User: The target is tubulin-specific chaperone A from Paramecium: MAEAPLEKKIKVLMAASKRIQKEYLAYKNEIQLFENAIQGIEDNEENALKLKKQNELLVESKSMLPNTFQRLEEINQKLIDQVVELGMMNEELTEQAQQCIDQTQLFLNQINPAMI

The starting binder is an antibody Fv: VH: EVQLQESGPSLVKPSQTLSLTCSVTGDSIRRGRWSWIRKFPGNKLEYMGYINREGSTSYHPSLKSRISITRDTSKNQYYLQLNSVTTEDTATYYCARRGMAYWGQGTSVTVSS VL: DIVLTQSPATLSVTPGDSVSLSCRASQSVLIFLHWYQQKSHESPRLLIKYAKKRFSGIPSRFSGSGSGTDFTLSINSVETEDFGMYFCQQYYLKLITFGGGTKLEIK

Co-folded model of the target and the binder:
């Protein structure tokens, strides 16, 4: 049975939100690993290149957080807009989407001061 | 056009069970979700619960020990039972399709000795 | 539970006046707030869904605005048939709740 285009789009957006949240957490974990690695390296001439490389990786990982946050905000807003377009047509999907929207808002609120 | 009509007793004694019927025309109750709502004296509305197309129900937490919503798809009707009523259950009872664009006319129920 | 607080409780106006009715939620419901009208001896009638979308057949003098926790129903140039009760209702998550209502009455 072919799914209505709007219902399919809502399901795609819900899946995208969960993927982007995992991506954000992966960058956060990566940043912690680089920070721990840097702390384990003595700051001396023998380790100067190693420290420089690790700091470059850390900066690169940190640069991904603001973009990932913005992508999540945009996805969640699109999801809200599509639920409004769905109207009164699919109460089960509407509730699933509202649960996703709510969970995404909580995630965004929890990470907001750390990024922006 | 979807139409809903409540029917049942207008007077029920305390401790008895309130039983109401919602008759639906213009659509099948096998689709969507079908709700009961009540309006107390003083214009306070309370969402009581629904029955969905699979026959599964969801109830307001304050009522879940005393409420039962059932249906008969062959008659295109769904039902409210509210056990152990008190005077605080005096209200106008409405059936409505979830999404609440379509409401019945309402039926007034008084719980009194 | 999400509590919806409507104000004022009563609003007395003359036909032709423009009015605003307030609904405030105890926590964010985003745009998942709806408005109903109920006249004496009638069932509730859906006016506005999703904070600002008029339902089919609703006159353009009715409009809704707001998001999050603060919502407004506006009626431009009140007509005599507009007097009655107005309720807001949230449909954000599983538990549906209603506001206490605003009575719109003739001055």
């Amino acid at each position: 049975m072919a799914e209505a285009p709007l219902e399919k789009k809502i399901k795609v957006l819900m899946a995208a939100s969960k993927r982007i949240q995992k991506e954000y957490l992966a960058y956060k974990n990566e940043i912690q690993l680089f920070e721990n690695a840097i702390q384990g390296i003595e700051d001396n001439e023998e380790n100067a290149l190693k420290l420089k490389k690790q700091n470059e990786l850390l900066v690169e990982s940190k640069s991904m957080l603001p973009n990932t946050f913005q992508r999540l905000e945009e996805i969640n807003q699109k999801l809200i807009d599509q639920v409004v377009e769905l109207g009164m047509m699919n109460e089960e999907l509407t509730e699933q989407a509202q649960q996703c929207i709510d969970q995404t808002q909580l995630f965004l609120n929890q990470i907001n001061p750390a990024m922006i | 056009e979807v139409q809903l009509q409540e029917s049942g007793p207008s007077l029920v004694k305390p401790s008895q069970t309130l039983s109401l019927t919602c008759s639906v025309t213009g659509d099948s109750i096998r689709r969507g979700r079908w709700s009961w709502i009540r309006k107390f004296p003083g214009n306070k509305l309370e969402y009581m619960g629904y029955i969905n197309r699979e026959g599964s129900t969801s109830y307001h937490p304050s009522l879940k020990s005393r409420i039962s919503i059932t249906r008969d798809t062959s008659k295109n009707q769904y039902y409210l039972q509210l056990n152990s009523v008190t005077t605080e259950d005096t209200a106008t009872y409405y059936c409505a399709r979830r999404g609440m664009a379509y409401w019945g006319q309402g039926t007034s129920v008084t719980v009194s000795s | 539970d999400i509590v919806l607080t409507q104000s004022p409780a009563t609003l007395s106006v003359t036909p032709g006046d423009s009015v605003s009715l307030s609904c405030r939620a105890s926590q964010s419901v985003l745009i998942f707030l709806h408005w109903y009208q109920q006249k004496s001896h009638e069932s509730p009638r859906l006016l506005i869904k999703y904070a600002k979308k008029r339902f089919s057949g609703i006159p353009s003098r009715f409009s809704g605005s707001g998001s999050g926790t603060d919502f407004t129903l506006s009626i431009n140039s009140v007509e005599t048939e507009d007097f009655g009760m107005y309720f807001c209702q949230q449909y954000y998550l599983k538990l549906i709740t209603f506001g206490g209502g605003t009575k719109l009455e003739i001055k």

Where do they meet?

Reply: On a mostly helical stretch of the target, from Ile80 to Gln105. It offers hydrophobic side chains such as Val83, Val84 and Met88, the polar Gln98, and the acidic Glu91, Glu92, Glu95 and Asp102. Numbering is sequential along each chain, not by an antibody scheme. The structures and every effect on binding described here come from computation, not experiment.

User: What happens with heavy-chain Tyr50Leu + Arg98Met and light-chain Tyr91Gln + Leu93Ile?

Reply: Computed binding goes down sharply, and the starting design remains the incumbent. In CDR-L3, Tyr91 makes a backbone hydrogen bond to target Gln98, and Leu93 rests against target Gln98, Gln99 and Asp102. Heavy-chain Tyr50 and Arg98 only graze target Glu95 and Glu91, respectively. The variant has no reliable pose, and no single swap can be blamed.

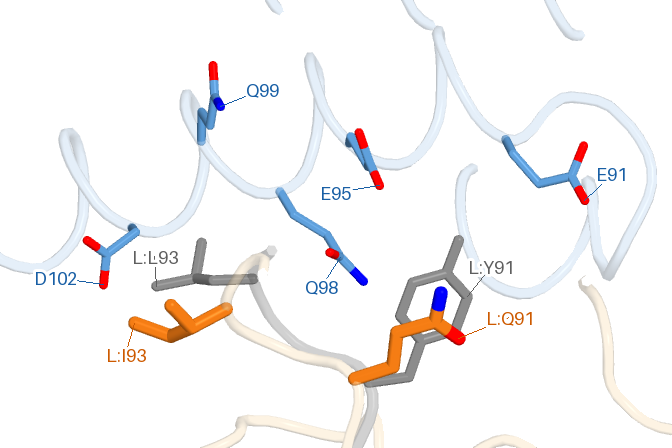
Light-chain Leu93Ile + Tyr91Gln laid onto the earlier pose near target Glu95, Gln98 and Asp102, with old side chains gray, new ones orange and target residues blue. Throughout, dashed lines are the polar contacts of just the one model drawn; the text follows the consensus of the predictions, so the two can differ.

User: And light-chain Lys49Leu + Leu93Tyr?

Reply: Predicted binding is much weaker. Framework Lys49 just brushes target Met88, while Leu93 lies firmly against the helix around target Gln99. A bulky tyrosine may not fit there, but the complex is too uncertain to separate the swaps.

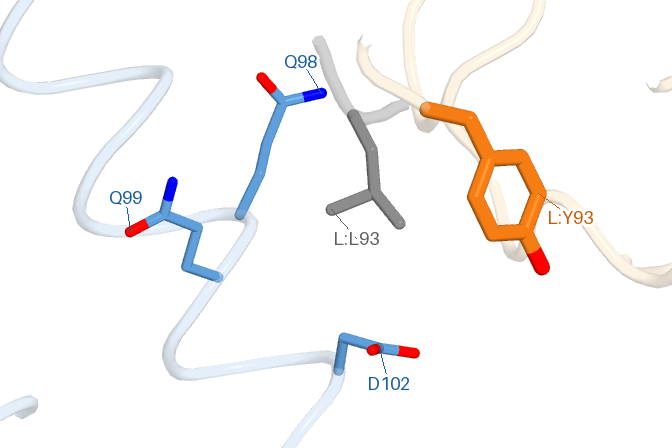
Light-chain Leu93Tyr beside target Gln98, Gln99 and Asp102.

User: What about light-chain Leu93Ser alone?

Reply: Computed binding goes down steeply, with no dependable pose. Serine is too short to cover target Gln98, Gln99 and Asp102 as leucine does. Even polar residues have carbon stems to pack against, and that packing probably matters here.

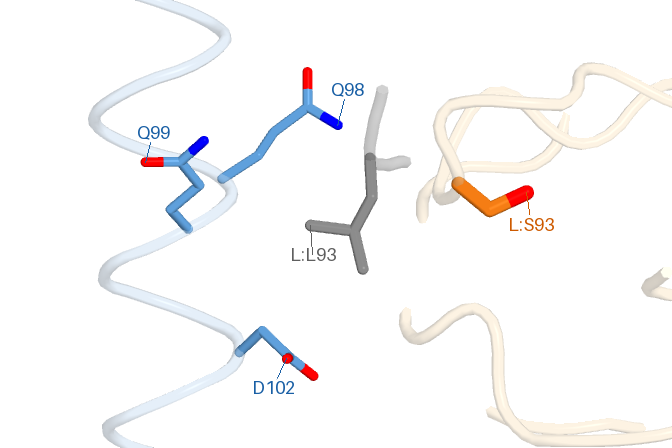
Light-chain Leu93Ser with target Gln98, Gln99 and Asp102.

User: How does heavy-chain Tyr50Asn + Glu54His in CDR-H2 fare?

Reply: Predicted binding is weaker. His54 removes a negative charge close to target Glu92 but hardly touches that residue, and Asn50 gives up tyrosine's light contact with target Glu95. Losing the ring may cost more than easing the repulsion gains.

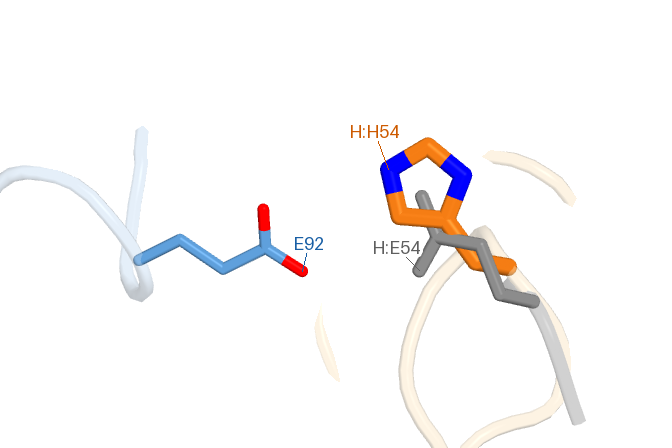
Heavy-chain Glu54His next to target Glu92.

User: Light-chain Tyr91Gln by itself?

Reply: Computed binding goes a long way down, and the Fv cannot be placed with confidence. Tyrosine's hydrogen bond to target Gln98 uses the backbone, which glutamine also has, so that contact doesn't explain the loss. Perhaps the ring helps hold CDR-L3 in shape.

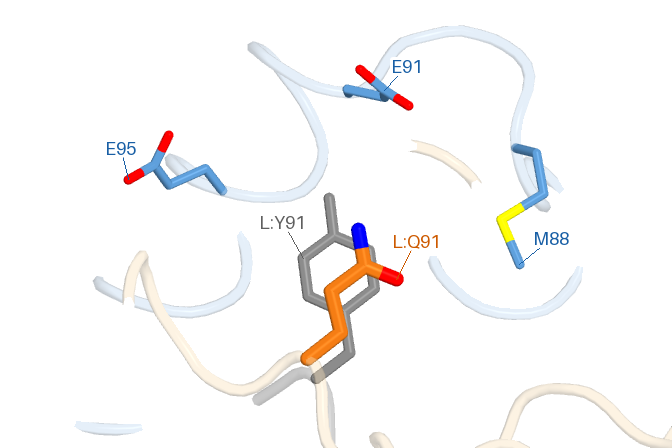
Light-chain Tyr91Gln with target Met88, Glu91 and Glu95.

User: What does light-chain Phe32Tyr do in CDR-L1?

Reply: It makes predicted binding far weaker. Phe32 nestles against target Val83, Gln98 and Ile101, a largely hydrophobic patch. The variant yields no trustworthy pose, but the added hydroxyl plausibly lacks room or a polar partner.

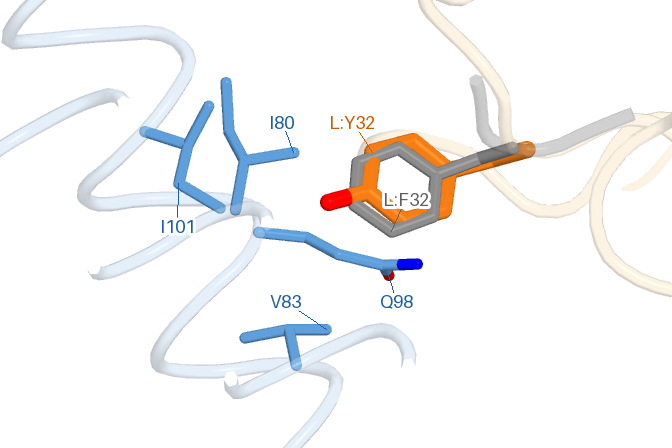
Light-chain Phe32Tyr among target Ile80, Val83, Gln98 and Ile101.

User: And light-chain Phe32Gln?

Reply: Computed binding goes down heavily, again without a settled pose. A flexible, polar amide is probably a poor substitute for a flat hydrocarbon ring against target Val83 and Ile101.

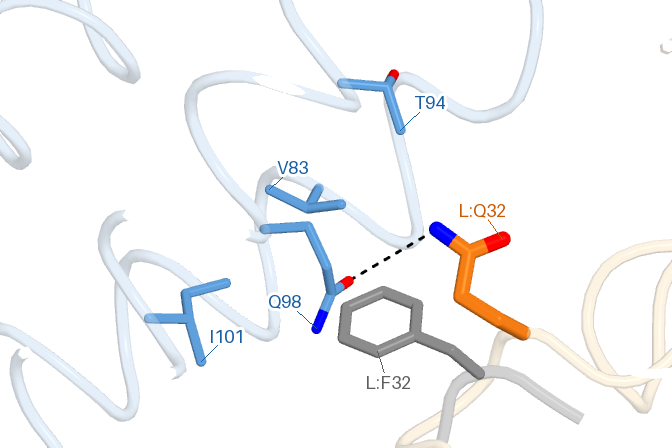
Light-chain Phe32Gln near target Val83, Thr94, Gln98 and Ile101.

User: Light-chain Phe32Trp?

Reply: Predicted binding is much weaker, and the placement is uncertain. Tryptophan is aromatic but larger. Together with tyrosine and glutamine, it suggests that the patch by target Val83 selects for both size and nonpolar character.

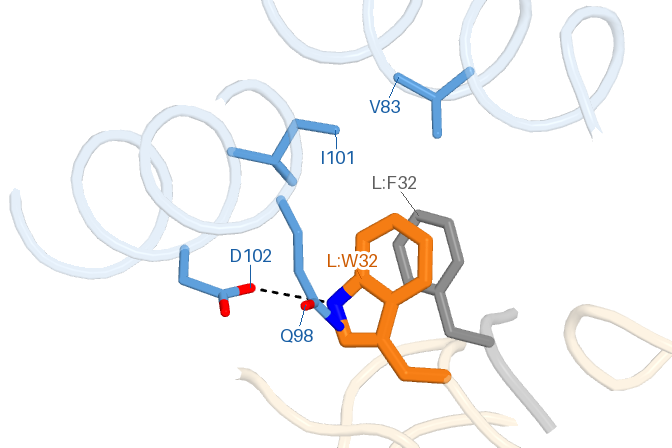
Light-chain Phe32Trp beside target Val83, Gln98, Ile101 and Asp102.

User: What comes of heavy-chain Gly32Thr + Arg33Lys with light-chain Phe32Val + Tyr92Ser?

Reply: Computed binding goes down sharply, leaving no credible pose. In CDR-H1, Gly32 skims target Glu91, while Arg33 leans on it and forms salt bridges with target Glu92 and Glu95. Light-chain Tyr92 packs on target Gln98 and Asp102 and hydrogen-bonds to Asp102's side chain and backbone. Lysine keeps the charge, but both light-chain rings disappear, so several causes are possible.

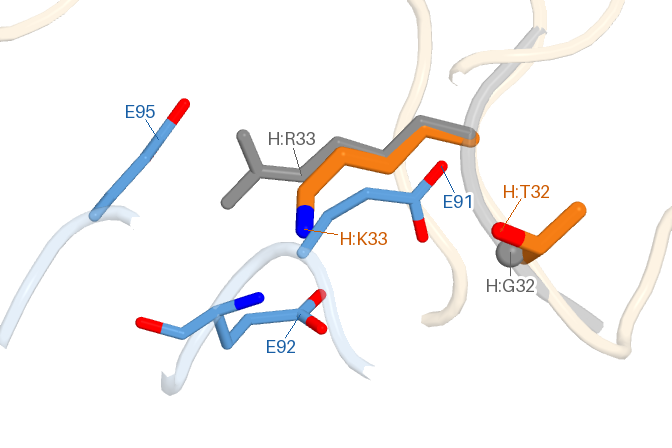
Heavy-chain Arg33Lys + Gly32Thr laid onto the earlier pose by target Glu91, Glu92 and Glu95.

User: Heavy-chain Tyr50Val + Gly99Asp with light-chain Ile31Leu + Leu93Phe?

Reply: Predicted binding is far weaker, and no clear pose emerges. The swaps alter Ile31's packing on target Ile80 and Val84, Leu93's fit near target Gln99, and Tyr50's faint touch on target Glu95. Gly99, in CDR-H3, lies just by target Met88 and Glu91, where aspartate could be repelled, though that effect isn't isolated.

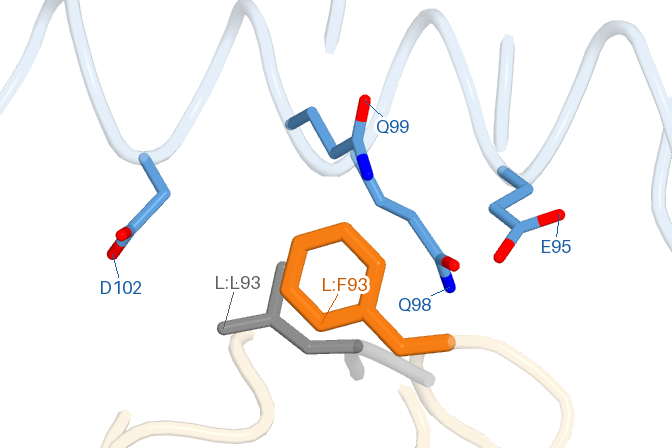
Light-chain Leu93Phe with target Glu95, Gln98, Gln99 and Asp102.

User: How about light-chain Lys53Tyr in CDR-L2?

Reply: Computed binding goes down by a wide margin. Lys53 lies against target Val84, and the variant has no reliable pose to compare. A rigid ring may fit worse than lysine's flexible chain, and a positive charge is lost near an acidic surface.

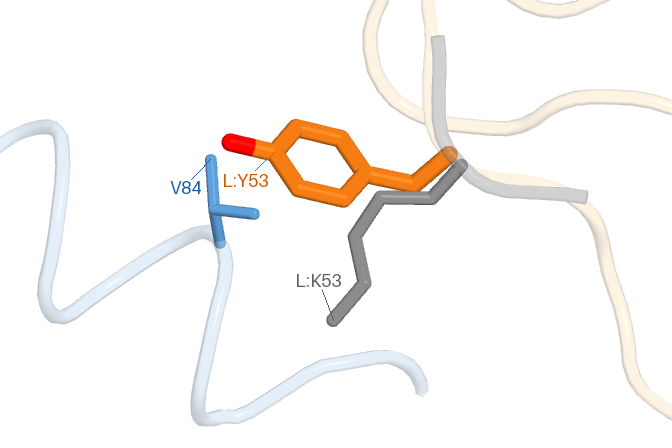
Light-chain Lys53Tyr next to target Val84.

User: And light-chain Tyr91His?

Reply: Predicted binding is stronger, and this variant becomes the incumbent. His91 keeps the backbone hydrogen bond to target Gln98, so the contacts don't explain the gain. Given glutamine's result, the position may favor a flat ring, with the smaller one fitting better.

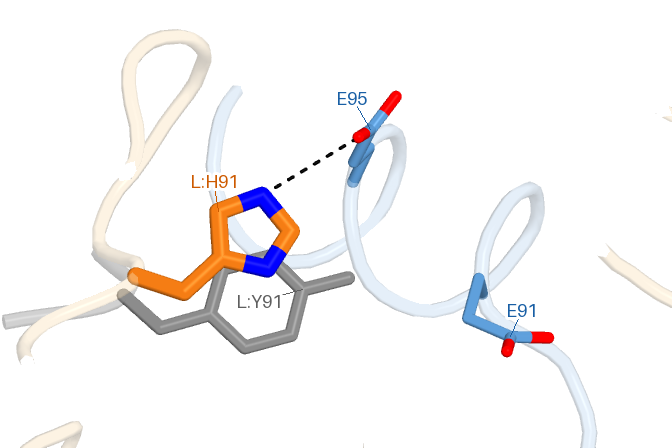
Light-chain Tyr91His with target Glu91 and Glu95.

User: What happens with heavy-chain Arg33Ile + Gly99Trp?

Reply: Computed binding goes down steeply from the incumbent's level, with no convincing pose. Isoleucine cannot replace Arg33's salt bridges to target Glu92 and Glu95, and tryptophan may crowd target Met88, which Gly99 only grazes. Either could be responsible.

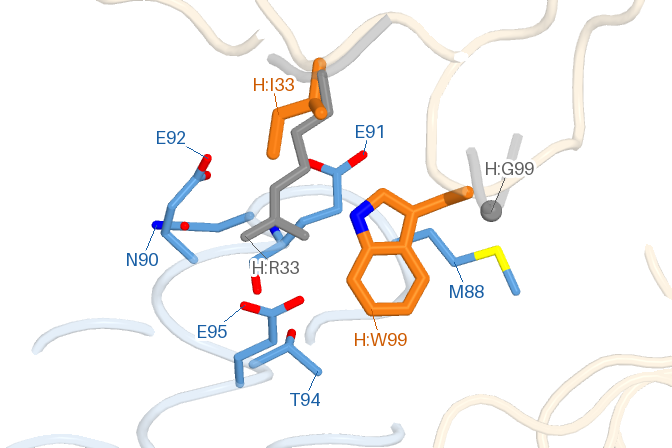
Heavy-chain Gly99Trp + Arg33Ile laid onto the earlier pose near target Met88, Glu91, Glu92 and Glu95.

User: Heavy-chain Arg33Tyr + Gly99Leu with light-chain Ile31Val + Ile96Tyr?

Reply: Computed binding goes up, and all four swaps join His91 in the new incumbent. Tyr33 gives up arginine's salt bridges but packs on target Glu91 and Glu92 and hydrogen-bonds to target Glu95, while heavy-chain Arg53 picks up a salt bridge to Glu92. Leu99 packs on target Met88 and Glu91, apparently filling space that glycine leaves empty.

On the light chain, Val31 has only a faint hold on target Ile80 and Val84, and position 96 makes no steady contact before or after. The heavy-chain packing is a plausible source of the gain, but the credit belongs to the set.

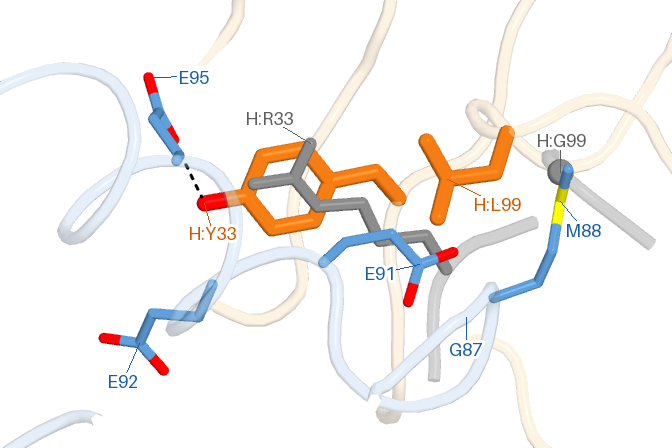
Heavy-chain Arg33Tyr + Gly99Leu beside target Met88, Glu91, Glu92 and Glu95.

User: What does light-chain Tyr92Arg do?

Reply: Predicted binding is much weaker. Arg92 forms a salt bridge with target Asp102 in place of tyrosine's hydrogen bond, but no longer packs on target Gln98. Light-chain Leu93 also loses its packing and backbone hydrogen bond to Gln98, and light-chain Phe32 leaves target Val83. Heavy-chain Tyr33 gains a backbone hydrogen bond to target Glu91, evidently too little to compensate. The tyrosine ring seems to keep its neighbors seated.

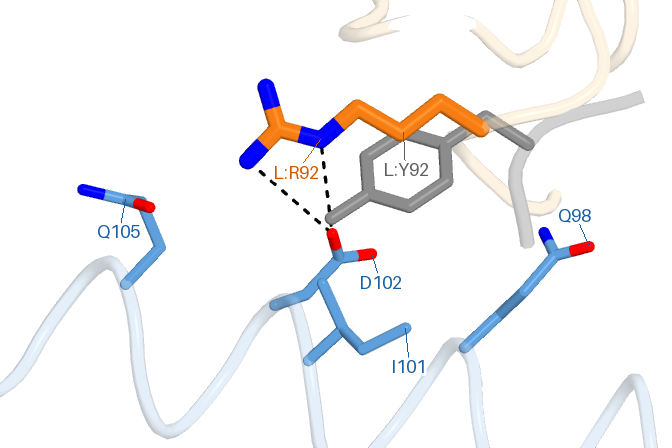
Light-chain Tyr92Arg with target Gln98, Ile101, Asp102 and Gln105.

User: And heavy-chain Tyr33His + Arg53His?

Reply: Computed binding goes up, so both swaps enter the incumbent. His33 still packs on target Glu91 and Glu92, and its hydrogen bond goes to Glu92 instead of Glu95. His53 stays against Glu92 without the salt bridge, and heavy-chain Glu54 no longer sits close to that like charge. Compact polar rings and reduced repulsion may together outweigh the lost ion pair.

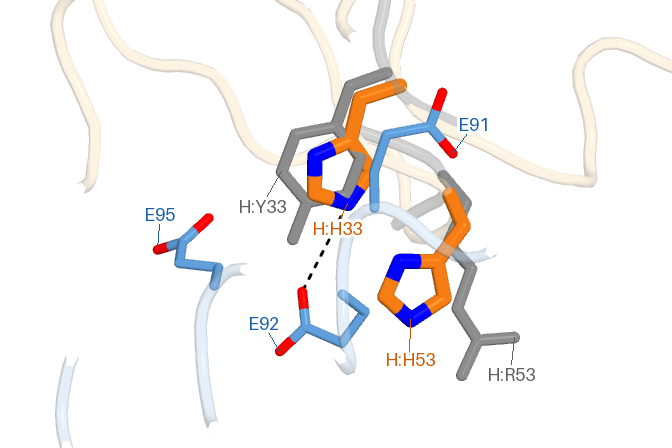
Heavy-chain Tyr33His + Arg53His near target Glu91, Glu92 and Glu95.

User: Heavy-chain Arg97Gln with light-chain Tyr50Arg?

Reply: Predicted binding is far weaker, and the pose is unresolved. In the incumbent, CDR-H3's Arg97 packs on target Glu91 and forms a salt bridge with it, which neutral glutamine cannot do. CDR-L2's Tyr50 covers target Val84 and Gly87 and hydrogen-bonds to the Gly87 backbone. Both losses could matter.

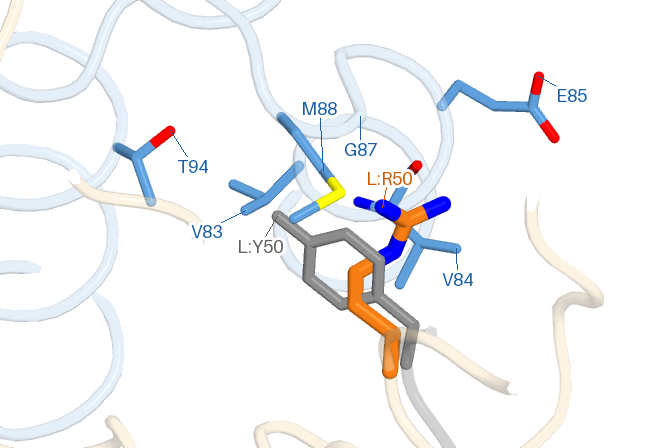
Light-chain Tyr50Arg laid onto the earlier pose by target Val84, Glu85, Gly87 and Met88.

User: What about heavy-chain Gly32Phe + Arg97Ile with light-chain Phe32Ser + Tyr92Phe?

Reply: Computed binding goes down sharply, with no dependable pose. Heavy-chain Phe32 adds bulk where glycine skims target Glu91, and Ile97 cannot pair with that acid. On the light chain, Ser32 lacks the ring that meets target Val83 and Gln98, and Phe92 lacks a hydroxyl to offer target Asp102. Their separate costs are unknown.

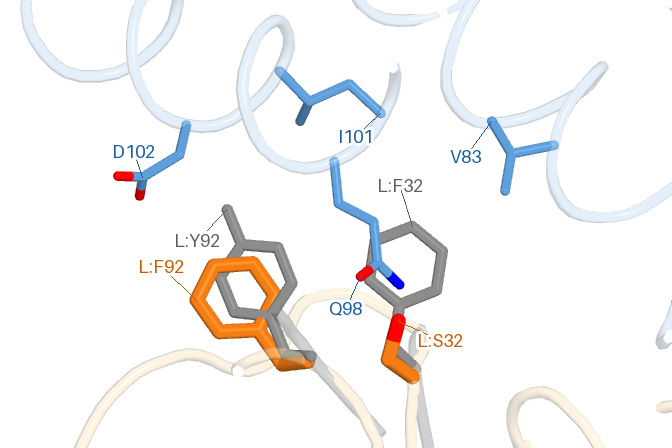
Light-chain Tyr92Phe + Phe32Ser laid onto the earlier pose near target Val83, Gln98, Ile101 and Asp102.

User: Which design comes out best overall?

Reply: The one with heavy-chain Arg33His + Arg53His + Gly99Leu and light-chain Ile31Val + Tyr91His + Ile96Tyr. Its predicted binding is much stronger than the starting design's, and its interface is modelled with confidence.

Its sequence is: VH: EVQLQESGPSLVKPSQTLSLTCSVTGDSIRRGHWSWIRKFPGNKLEYMGYINHEGSTSYHPSLKSRISITRDTSKNQYYLQLNSVTTEDTATYYCARRLMAYWGQGTSVTVSS VL: DIVLTQSPATLSVTPGDSVSLSCRASQSVLVFLHWYQQKSHESPRLLIKYAKKRFSGIPSRFSGSGSGTDFTLSINSVETEDFGMYFCQQHYLKLYTFGGGTKLEIK

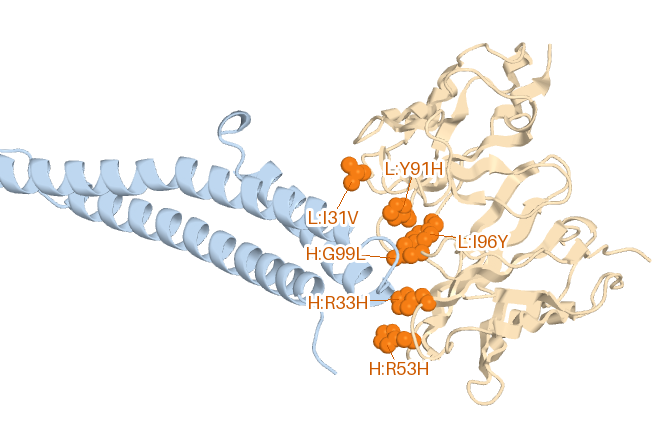
The whole final complex, with the target pale blue, the binder pale orange and side chains that differ from the start as orange spheres.

User: So what does this target want from a binder?

Reply: The predictions favor a closely fitted light chain around target Val83, Val84, Gln98 and Asp102. Single swaps support phenylalanine at light-chain 32, histidine at 91, tyrosine at 92, leucine at 93 and lysine at 53, which in the final model also pairs with target Glu85. Light-chain Tyr50 adds packing and a hydrogen bond at target Gly87.

Target Met88 is met by hydrophobic heavy-chain Leu99, alongside light-chain His34, Leu46 and Lys49. At the acidic patch, the predictions favor a mix of charges and polar rings: heavy-chain Arg97 and Arg98 pair with target Glu91 and Glu95, Tyr50 hydrogen-bonds to Glu95, and His33 and His53 lie against Glu92. These heavy-chain preferences are less certain, because those swaps all come in combinations.

The predictions argue against enlarging light-chain Phe32 or making it polar, shrinking light-chain Leu93 to serine, replacing the ring at light-chain 91 with glutamine, and gaining a salt bridge at the expense of packing around target Gln98.